Side-chain substitutions in a nanobody against a G patch domain protein

The target was G patch domain-containing protein 11-like from Rhagoletis pomonella, and the sequence used may represent one domain of it: ADERFAIGALKRCQLTCETIDVENGIKEPELSWFWPERESNLSEEANEAPEDIAIADDISDEEEFTPIEKLEMLTSYLRTSYKFCFWCGVHYKDQEDMSTNCPGEARDDH

The site combined helical and loop segments, with aromatic and aliphatic side chains lying among many acidic ones. The binder was a nanobody that began as: QVQLQESGGGLVQAGGSLRLSCAASGSNLRYSAMGWYRQAPGKEREFVAAIRAFHPTEYADSVKGRFTISRDNAKNTVYLQMNSLKPEDTAVYYCAVGRLSLDNVEYWGQGTQVTVSS

This is the structural model for those sequences.
Amino acid sequence: ADERFAIGALKRCQLTCETIDVENGIKEPELSWFWPERESNLSEEANEAPEDIAIADDISDEEEFTPIEKLEMLTSYLRTSYKFCFWCGVHYKDQEDMSTNCPGEARDDH
Amino acid sequence: QVQLQESGGGLVQAGGSLRLSCAASGSNLRYSAMGWYRQAPGKEREFVAAIRAFHPTEYADSVKGRFTISRDNAKNTVYLQMNSLKPEDTAVYYCAVGRLSLDNVEYWGQGTQVTVSS
């Protein structure tokens, strides 16, 4: 049950993260799964890139973390990078504003 | 299995500085929580500093402003820069690793002695 919730929340958080990252000029996600999966990414065959080294380094990141862990990492990224709380849905002005007005980091704090 | 090797401890006079290192092997710890605890004789082990992915660094009040934690992901190593050392900083310092936080430490180092003389 908790894992099912985390999978759904993670998908929504990924959309939010991409939106905010792009608005702030970010062109690639910090980790591949920070943004929503693309259908072309699942296909993979035609876009087998220049075969060089860079691709191999990213593949294992998605396999290391459970959906619950990914959600925790991604929500923390948004708080630290943008003072944005996914659970509140609020962009806070600064760290003091967030510390004062956000109930906490976790979903259960909300 | 992760193994942790601390180094950099020793004897230093009050007001001096030391830099502790904790090199990890056996796993990529780029997104793991890493940190330092210390234990003086006859006292409980206490938190000193932590570094977590996508979080601000954290410090115990007693060391804030004097100690700095950092990490080098290419070397899989965490550091503790200790400045303005005081005799009460004397302790065995332990490296700690956890999954995403240090609420449940998964791996401890063997410890390195830091002794601050007056």
């Amino acid at each position: 049950a908790d894992e099912r919730f985390a999978i759904g929340a993670l998908k929504r958080c990924q959309l939010t993260c991409e939106t905010i990252d792009v608005e702030n000029g970010i062109k690639e996600p910090e980790l591949s799964w920070f943004w929503p999966e693309r259908e072309s990414n699942l296909s993979e065959e035609a876009n087998e890139a220049p075969e060089d080294i860079a691709i191999a380094d990213d593949i294992s990141d998605e396999e290391e973390f459970t959906p619950i862990e990914k959600l925790e990492m991604l929500t923390s990224y948004l708080r630290t990078s943008y003072k944005f709380c996914f659970w509140c849905g609020v962009h806070y002005k600064d760290q003091e504003d967030m510390s004062t007005n956000c109930p906490g980091e976790a979903r259960d704090d909300h | 299995q992760v193994q942790l090797q601390e180094s950099g401890g020793g004897l230093v006079q009050a007001g001096g500085s030391l830099r502790l290192s904790c090199a990890a092997s056996g796993s990529n710890l780029r997104y793991s929580a890493m940190g330092w605890y210390r234990q003086a004789p006859g006292k409980e082990r206490e938190f000193v500093a932590a570094i977590r992915a996508f979080h601000p660094t954290e410090y115990a009040d007693s060391v804030k402003g004097r100690f700095t934690i950092s990490r080098d992901n290419a070397k899989n190593t965490v550091y503790l820069q200790m400045n303005s050392l005081k005799p009460e900083d004397t302790a065995v310092y332990y490296c700690a690793v956890g999954r995403l936080s240090l609420d449940n430490v998964e791996y401890w180092g063997q410890g390195t002695q830091v002794t601050v003389s007056s």

All structures described here were modeled, and each binding outcome was predicted from them, not measured. Numbering runs sequentially along each chain and follows no antibody scheme. Substitutions were always in the binder, and each round started from, and was compared with, the best design so far.

Round 1 changed tyrosine 31 to isoleucine in CDR1 and proline 56 to tyrosine in CDR2. Tyr31 had rested against target Leu31, Phe65 and Met73, while Pro56 grazed Thr80. Predicted binding was much weaker, and no reliable complex emerged. Isoleucine branches close to the backbone and may have fitted poorly, although losing proline could also have loosened CDR2.

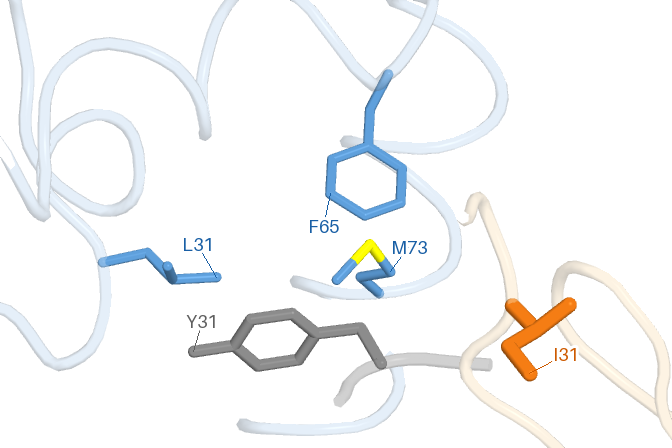
Tyrosine 31 to isoleucine overlaid on the earlier pose, with the old side chain gray, the new one orange and target Leu31, Phe65 and Met73 blue. Only one of the repeated predictions is pictured each time, with dashes for its possible hydrogen bonds; the text goes by what most predictions agree on, which may be fewer bonds.

Round 2 changed phenylalanine 54 to leucine and proline 56 to lysine in CDR2, and leucine 100 to phenylalanine in CDR3. Phe54 had contacted target Glu30, Phe34, Met73, Ser76 and Tyr77, Pro56 lay by Thr80, and Leu100 met Glu69 and Met73. The combination was predicted to be very harmful. The binder could not be placed with confidence, perhaps because leucine could not replace the broad aromatic surface.

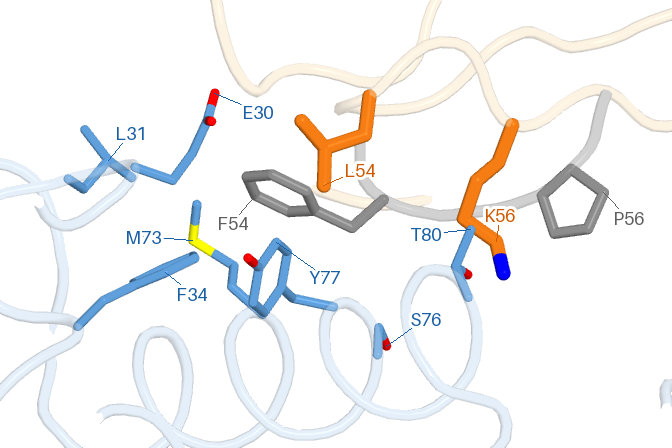
Phenylalanine 54 to leucine and proline 56 to lysine on the earlier pose, near target Phe34, Met73, Tyr77 and Thr80.

Round 3 changed leucine 100 to asparagine and glutamate 106 to arginine, both in CDR3. Leu100 had touched target Glu69 and Met73, whereas Glu106 had no lasting partner. Predicted binding improved, and both substitutions were kept. Asn100 retained those contacts, reached target Phe65 and hydrogen-bonded to Glu72, as binder His55 now did, though Tyr31 left Met73. An amide probably suited this partly acidic surface. Arg106 made no steady contact but may have eased charge repulsion.

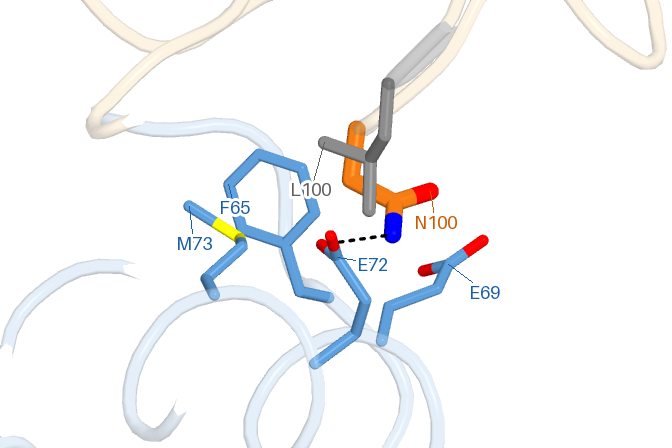
Leucine 100 to asparagine, with target Phe65, Glu69, Glu72 and Met73.

Round 4 combined serine 27 to tyrosine, tyrosine 31 to phenylalanine and histidine 55 to serine. Ser27, in CDR1, had no stable contact. Tyr31 had hydrogen-bonded to target Glu30 beside Leu31 and Phe65, and His55 to Glu72 and Ser76. Predicted binding was greatly reduced, with no dependable pose. Lost hydrogen bonds or added bulk at position 27 could have been responsible.

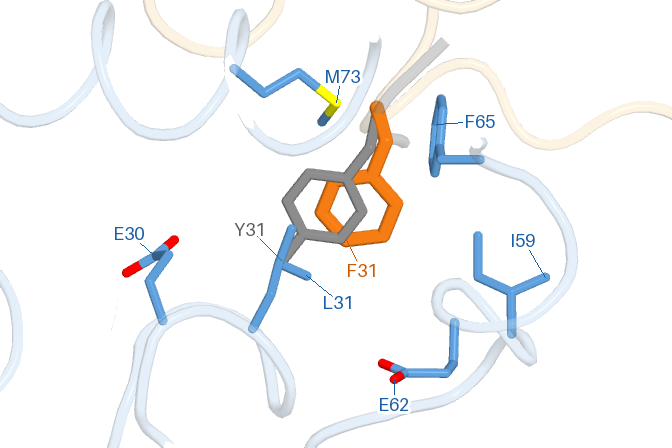
Tyrosine 31 to phenylalanine, with target Glu30, Leu31, Phe65 and Met73.

In round 5, the substitutions were serine 27 to arginine, tyrosine 31 to leucine and phenylalanine 54 to valine. Ser27 had been unengaged, Tyr31 met target Glu30, Leu31 and Phe65, and Phe54 lay against the patch around Phe34 and Tyr77. Predicted binding was far weaker, and the pose was uncertain. Valine was plausibly too small for that patch, though its effect was not isolated.

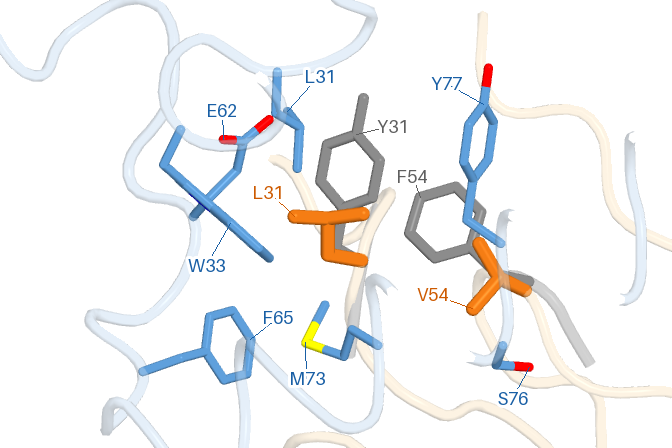
Phenylalanine 54 to valine and tyrosine 31 to leucine, with target Leu31, Phe65, Met73 and Tyr77.

Round 6 changed serine 27 to glycine, proline 56 to asparagine and asparagine 100 to arginine. Of these, only Asn100 had engaged the target substantially, at Phe65, Glu69, Glu72 and Met73. The set was predicted to be strongly harmful and gave no trustworthy complex. Arginine may have been too long despite its favorable charge, or the other substitutions may have made the loops too flexible.

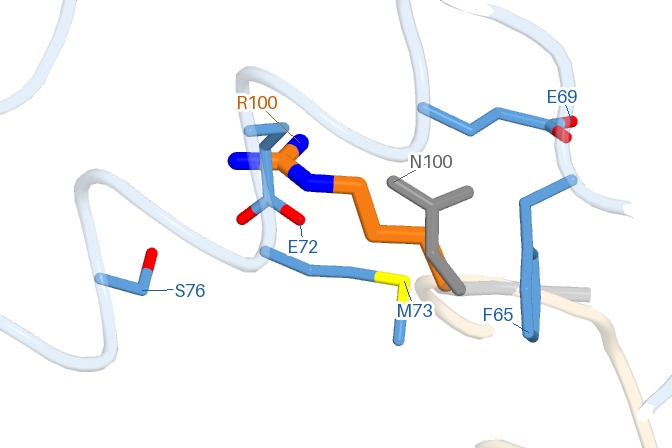
Asparagine 100 to arginine on the earlier pose, near target Phe65, Glu69, Glu72 and Met73.

Round 7 introduced serine 27 to asparagine, arginine 99 to lysine and arginine 106 to asparagine. Arg99, in CDR3, had formed a salt bridge with target Glu69 and a hydrogen bond to the Glu64 backbone, while the other two lacked steady partners. Predicted binding was reduced. Lys99 preserved both interactions and neither asparagine engaged the target, so the contacts did not explain the loss.

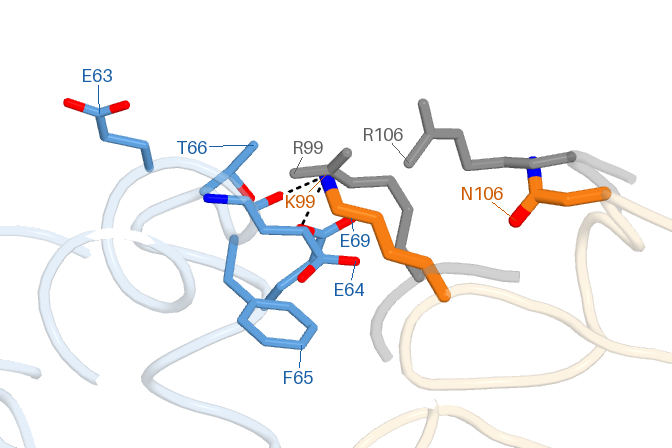
Arginine 99 to lysine and arginine 106 to asparagine, with target Glu64, Phe65 and Glu69.

Round 8 changed only serine 32 to asparagine, at a CDR1 position without a persistent contact. Predicted binding was stronger, and the substitution was carried forward. Asn32 brushed target Glu63 and Phe65. Its longer polar side chain probably reached the acidic loop more easily, although such light contacts offered only a partial explanation.

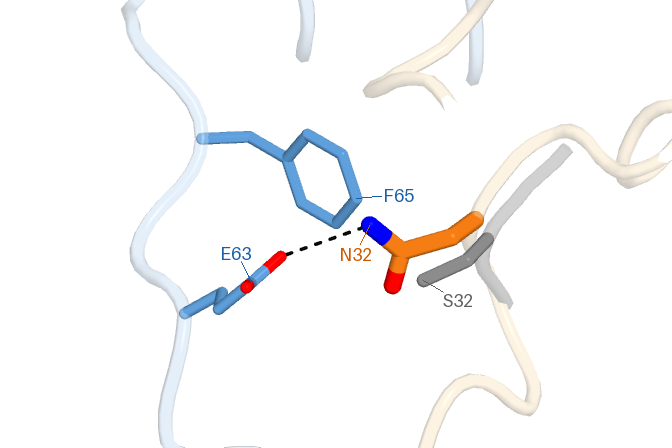
Serine 32 to asparagine, with target Glu63 and Phe65.

Round 9 paired tyrosine 31 to glutamate with arginine 99 to tyrosine. Tyr31 had contacted target Glu30, Leu31 and Phe65, and Arg99 held Glu64 and Glu69. Predicted binding was sharply reduced, leaving no credible pose. Both substitutions shifted the binder toward negative charge, which probably suited this acidic site poorly.

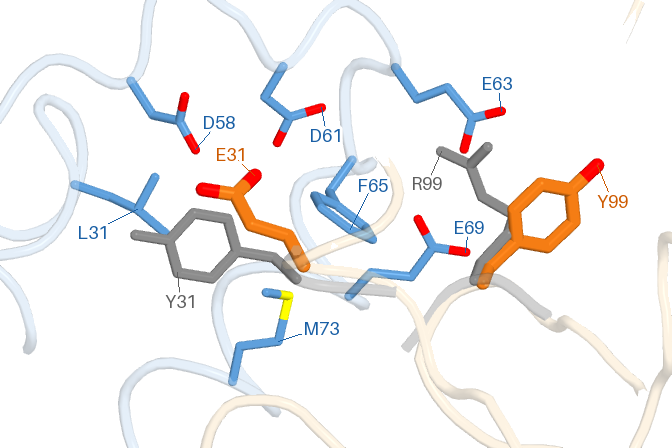
Arginine 99 to tyrosine and tyrosine 31 to glutamate on the earlier pose, near target Leu31, Glu63, Phe65 and Glu69.

Round 10 made the substitution of arginine 99 to tyrosine alone, at the residue bonded to target Glu69 and the Glu64 backbone. It was predicted to be very harmful, and no reliable complex was obtained. This change was therefore damaging by itself, presumably because a rigid, neutral ring could not replace the salt bridge.

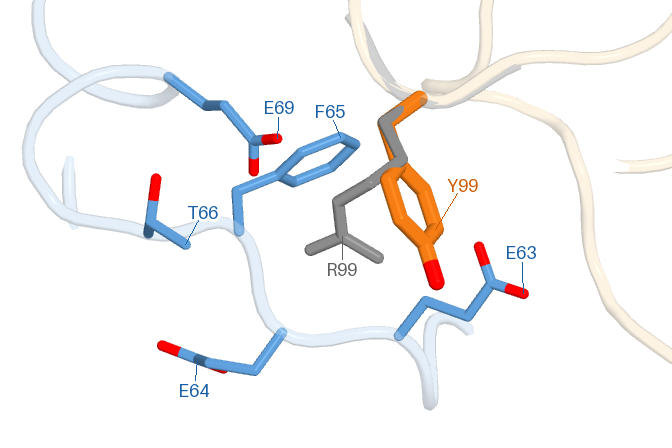
Arginine 99 to tyrosine on the earlier pose, near target Glu64, Phe65 and Glu69.

Round 11 changed tyrosine 31 to arginine, phenylalanine 54 to tyrosine and asparagine 100 to phenylalanine. Between them, the old residues had covered target Leu31, Phe34, Phe65, Met73 and Tyr77, with Asn100 also bonded to Glu72. Predicted binding was much weaker, and the binder's placement was unresolved. Charge on a hydrophobic surface, crowding and the lost amide were all possible causes.

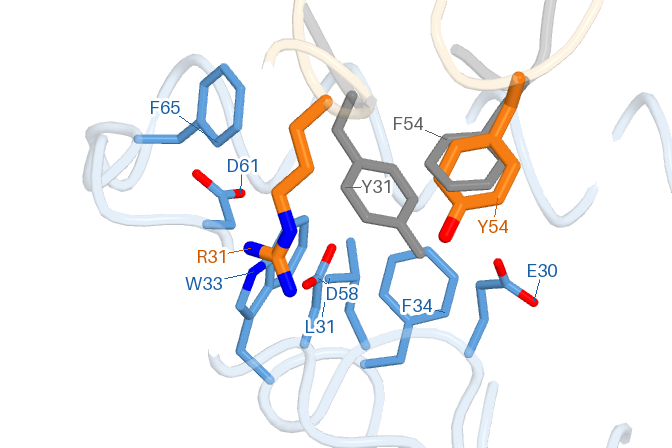
Phenylalanine 54 to tyrosine and tyrosine 31 to arginine, with target Glu30, Leu31, Phe34 and Phe65.

Round 12 combined tyrosine 31 to valine, asparagine 32 to arginine and arginine 99 to lysine. Tyr31 had met target Glu30, Leu31 and Phe65, Asn32 skimmed Glu63 and Phe65, and Arg99 held Glu64 and Glu69. Predicted binding was greatly reduced. Val31 kept hydrophobic contacts without the Glu30 hydrogen bond, while Arg32 and Lys99 formed salt bridges with target Glu62 and Glu69, respectively. These contacts did not readily account for so large a loss.

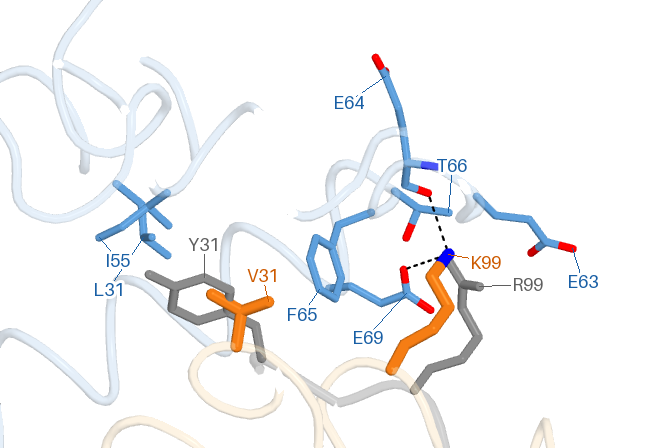
Arginine 99 to lysine and tyrosine 31 to valine, with target Leu31, Glu64, Phe65 and Glu69.

Round 13 changed serine 27 to lysine, tyrosine 31 to leucine and, in CDR2, arginine 52 to lysine. Ser27 had lightly touched target Glu63, Tyr31 met Glu30, Leu31 and Phe65, and Arg52 formed a salt bridge with Glu72. Predicted binding improved, and all three were retained. Lys27 formed a salt bridge with target Glu63, the new leucine lay against target Leu31 and Phe65, and Lys52 had no steady partner. Binder Asn28 and Arg30 gained contacts with target Glu62, while His55 lost its hydrogen bonds to Glu72 and Ser76. A closer hold of CDR1 on the acidic stretch may have outweighed the losses.

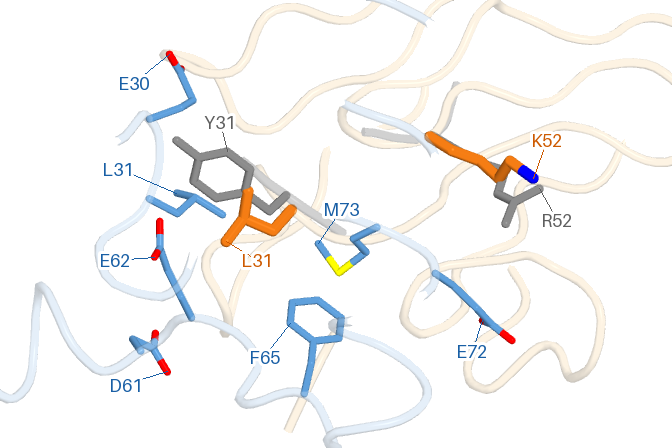
Tyrosine 31 to leucine and arginine 52 to lysine, with target Glu30, Leu31, Phe65 and Glu72.

In round 14, the substitutions were glycine 26 to phenylalanine and leucine 31 to isoleucine, both in CDR1. Gly26 had grazed target Asp61, and the leucine touched target Leu31 and Phe65. The pair was predicted to be highly harmful, yielding no dependable pose. Either losing glycine's flexibility or moving the side-chain branch could have distorted the loop.

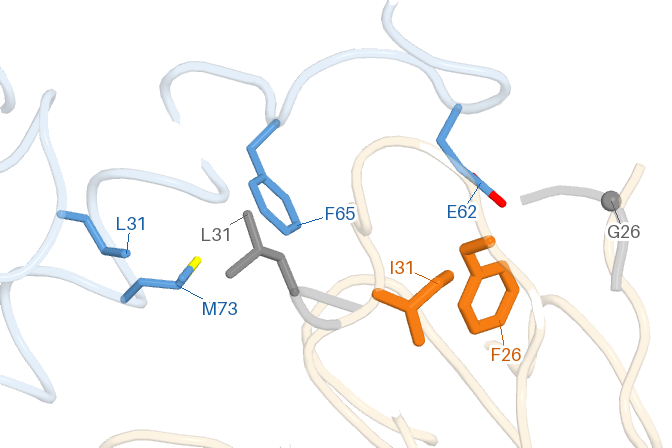
Leucine 31 to isoleucine and glycine 26 to phenylalanine, with target Leu31, Glu62, Phe65 and Met73.

Round 15 changed glycine 26 to lysine and arginine 99 to asparagine. Gly26 had lain by target Asp61, and Arg99 by now formed salt bridges with both Glu63 and Glu69. Predicted binding was weaker. Lys26 found no partner, Asn99 hydrogen-bonded to target Glu69, and binder Lys27 switched from Glu63 to Glu64. The short, neutral amide probably could not compensate for arginine's two salt bridges and its hydrogen bond to the target backbone.

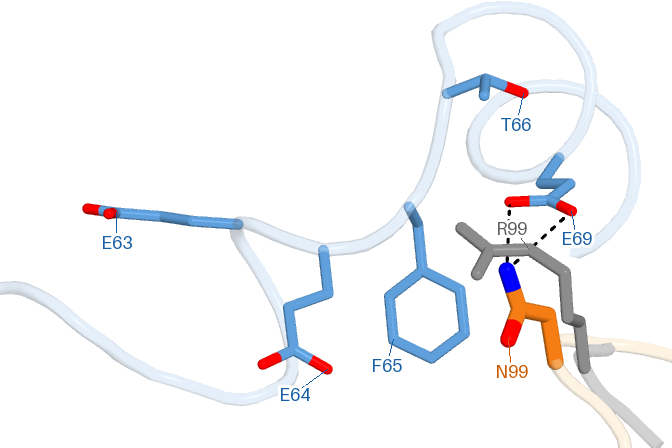
Arginine 99 to asparagine, with target Glu63, Glu64, Phe65 and Glu69.

Round 16 paired alanine 53 to glycine, in CDR2, with arginine 99 to tyrosine. Ala53 had just reached target Met73, while Arg99 engaged Glu63, Glu64 and Glu69. Predicted binding was far weaker, without a convincing complex. Tyrosine at position 99 was the likely cause, given its effect alone in round 10.

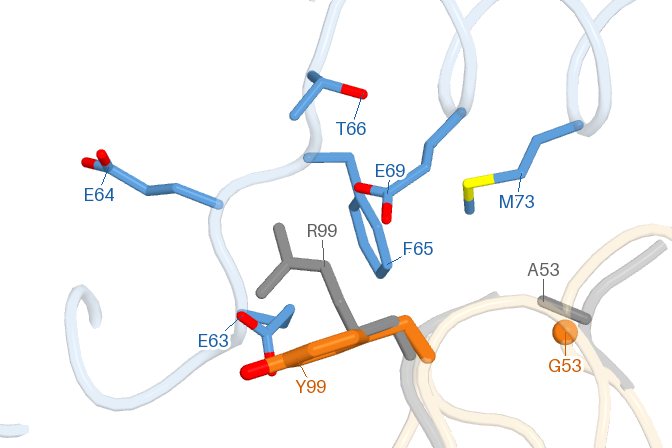
Arginine 99 to tyrosine and alanine 53 to glycine on the earlier pose, near target Glu63, Glu69 and Met73.

Round 17 changed asparagine 28 to serine, histidine 55 to arginine and asparagine 100 to leucine. Asn28 had contacted target Asp61 and Glu62, His55 hydrogen-bonded to Glu105, and Asn100 to Glu72. Predicted binding was greatly reduced. Ser28 kept a backbone hydrogen bond with target Asp61, and Arg55 gained salt bridges with Glu72 and Glu105. However, Leu100 lacked the Glu72 hydrogen bond and binder Lys27 lost its salt bridge, which may have mattered more.

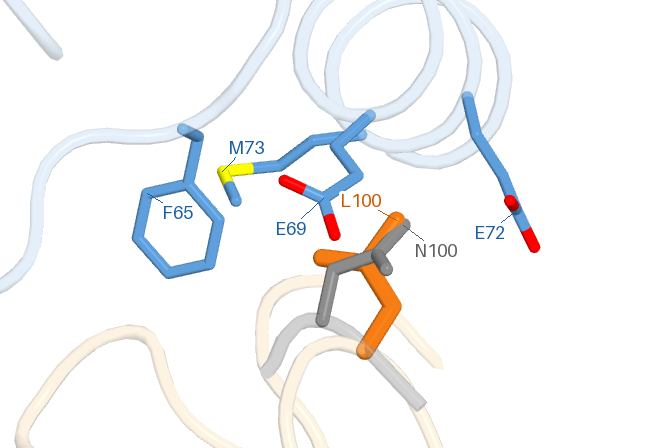
Asparagine 100 to leucine, with target Phe65, Glu69, Glu72 and Met73.

Round 18 combined lysine 27 to serine, alanine 53 to proline and asparagine 100 to leucine. Lys27 had paired with target Glu63, Ala53 grazed Met73, and Asn100 bonded to Glu72. Together they were predicted to be very harmful. Ser27 made no lasting contact, Pro53 still grazed target Met73, and Leu100 packed without a hydrogen bond. Binder Asn32 also lost its bond to Glu63, again suggesting that polar links to the glutamates were important.

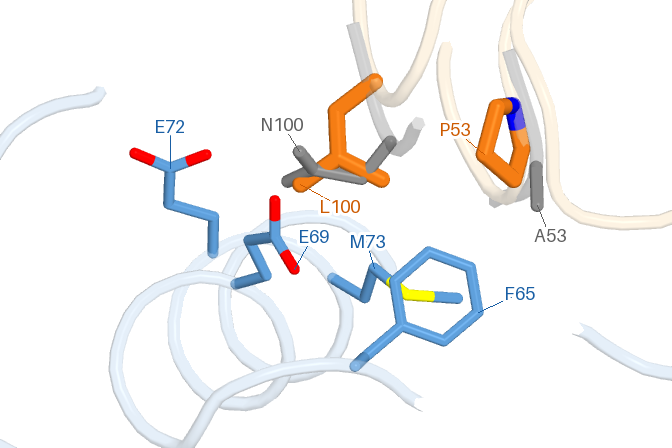
Asparagine 100 to leucine and alanine 53 to proline, with target Phe65, Glu69, Glu72 and Met73.

The best design overall came from round 13 and carried Lys27, Leu31, Asn32, Lys52, Asn100 and Arg106. Its interface was modeled with confidence, and its predicted binding was much stronger than at the start. Its sequence was: QVQLQESGGGLVQAGGSLRLSCAASGKNLRLNAMGWYRQAPGKEREFVAAIKAFHPTEYADSVKGRFTISRDNAKNTVYLQMNSLKPEDTAVYYCAVGRNSLDNVRYWGQGTQVTVSS

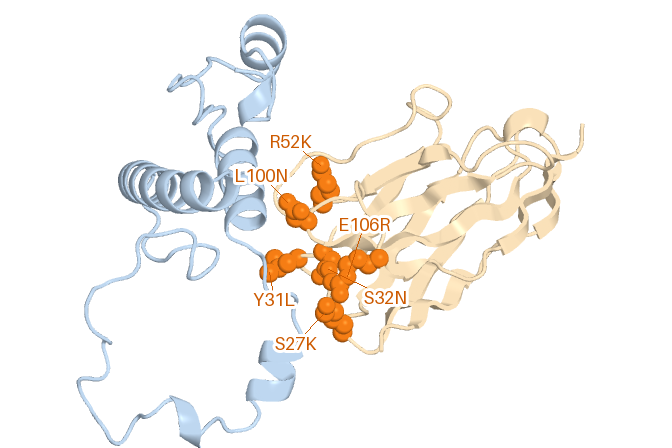
The final complex, with the target pale blue, the binder pale orange and side chains that differ from the start as orange spheres.

The predictions favored a binder that covered the target's hydrophobic residues and met its acidic ones with positive charges and hydrogen bonds. Binder Phe54 made the broadest contact, spanning target Leu31, Phe34, Met73 and Tyr77, while leucine at position 31 covered target Leu31 and Phe65. Arginine was preferred at position 99, linking target Glu63, Glu69 and the Glu64 backbone, and a small amide at position 100, bonding to Glu72. Binder Lys27, Asn28, Arg30, Asn32 and Arg106 supplied charges and amides along target Asp61 to Glu63, and His55 reached Glu105.

The predictions argued most directly against tyrosine at position 99. They also disfavored designs that replaced Phe54, His55, Pro56 or Gly26, put isoleucine, valine or a charge at position 31, or placed a bulky or hydrophobic residue at position 100, although those changes always came with others. Extra positive charge was not sufficient in itself, and the favored designs added it while preserving the hydrophobic packing and Arg99.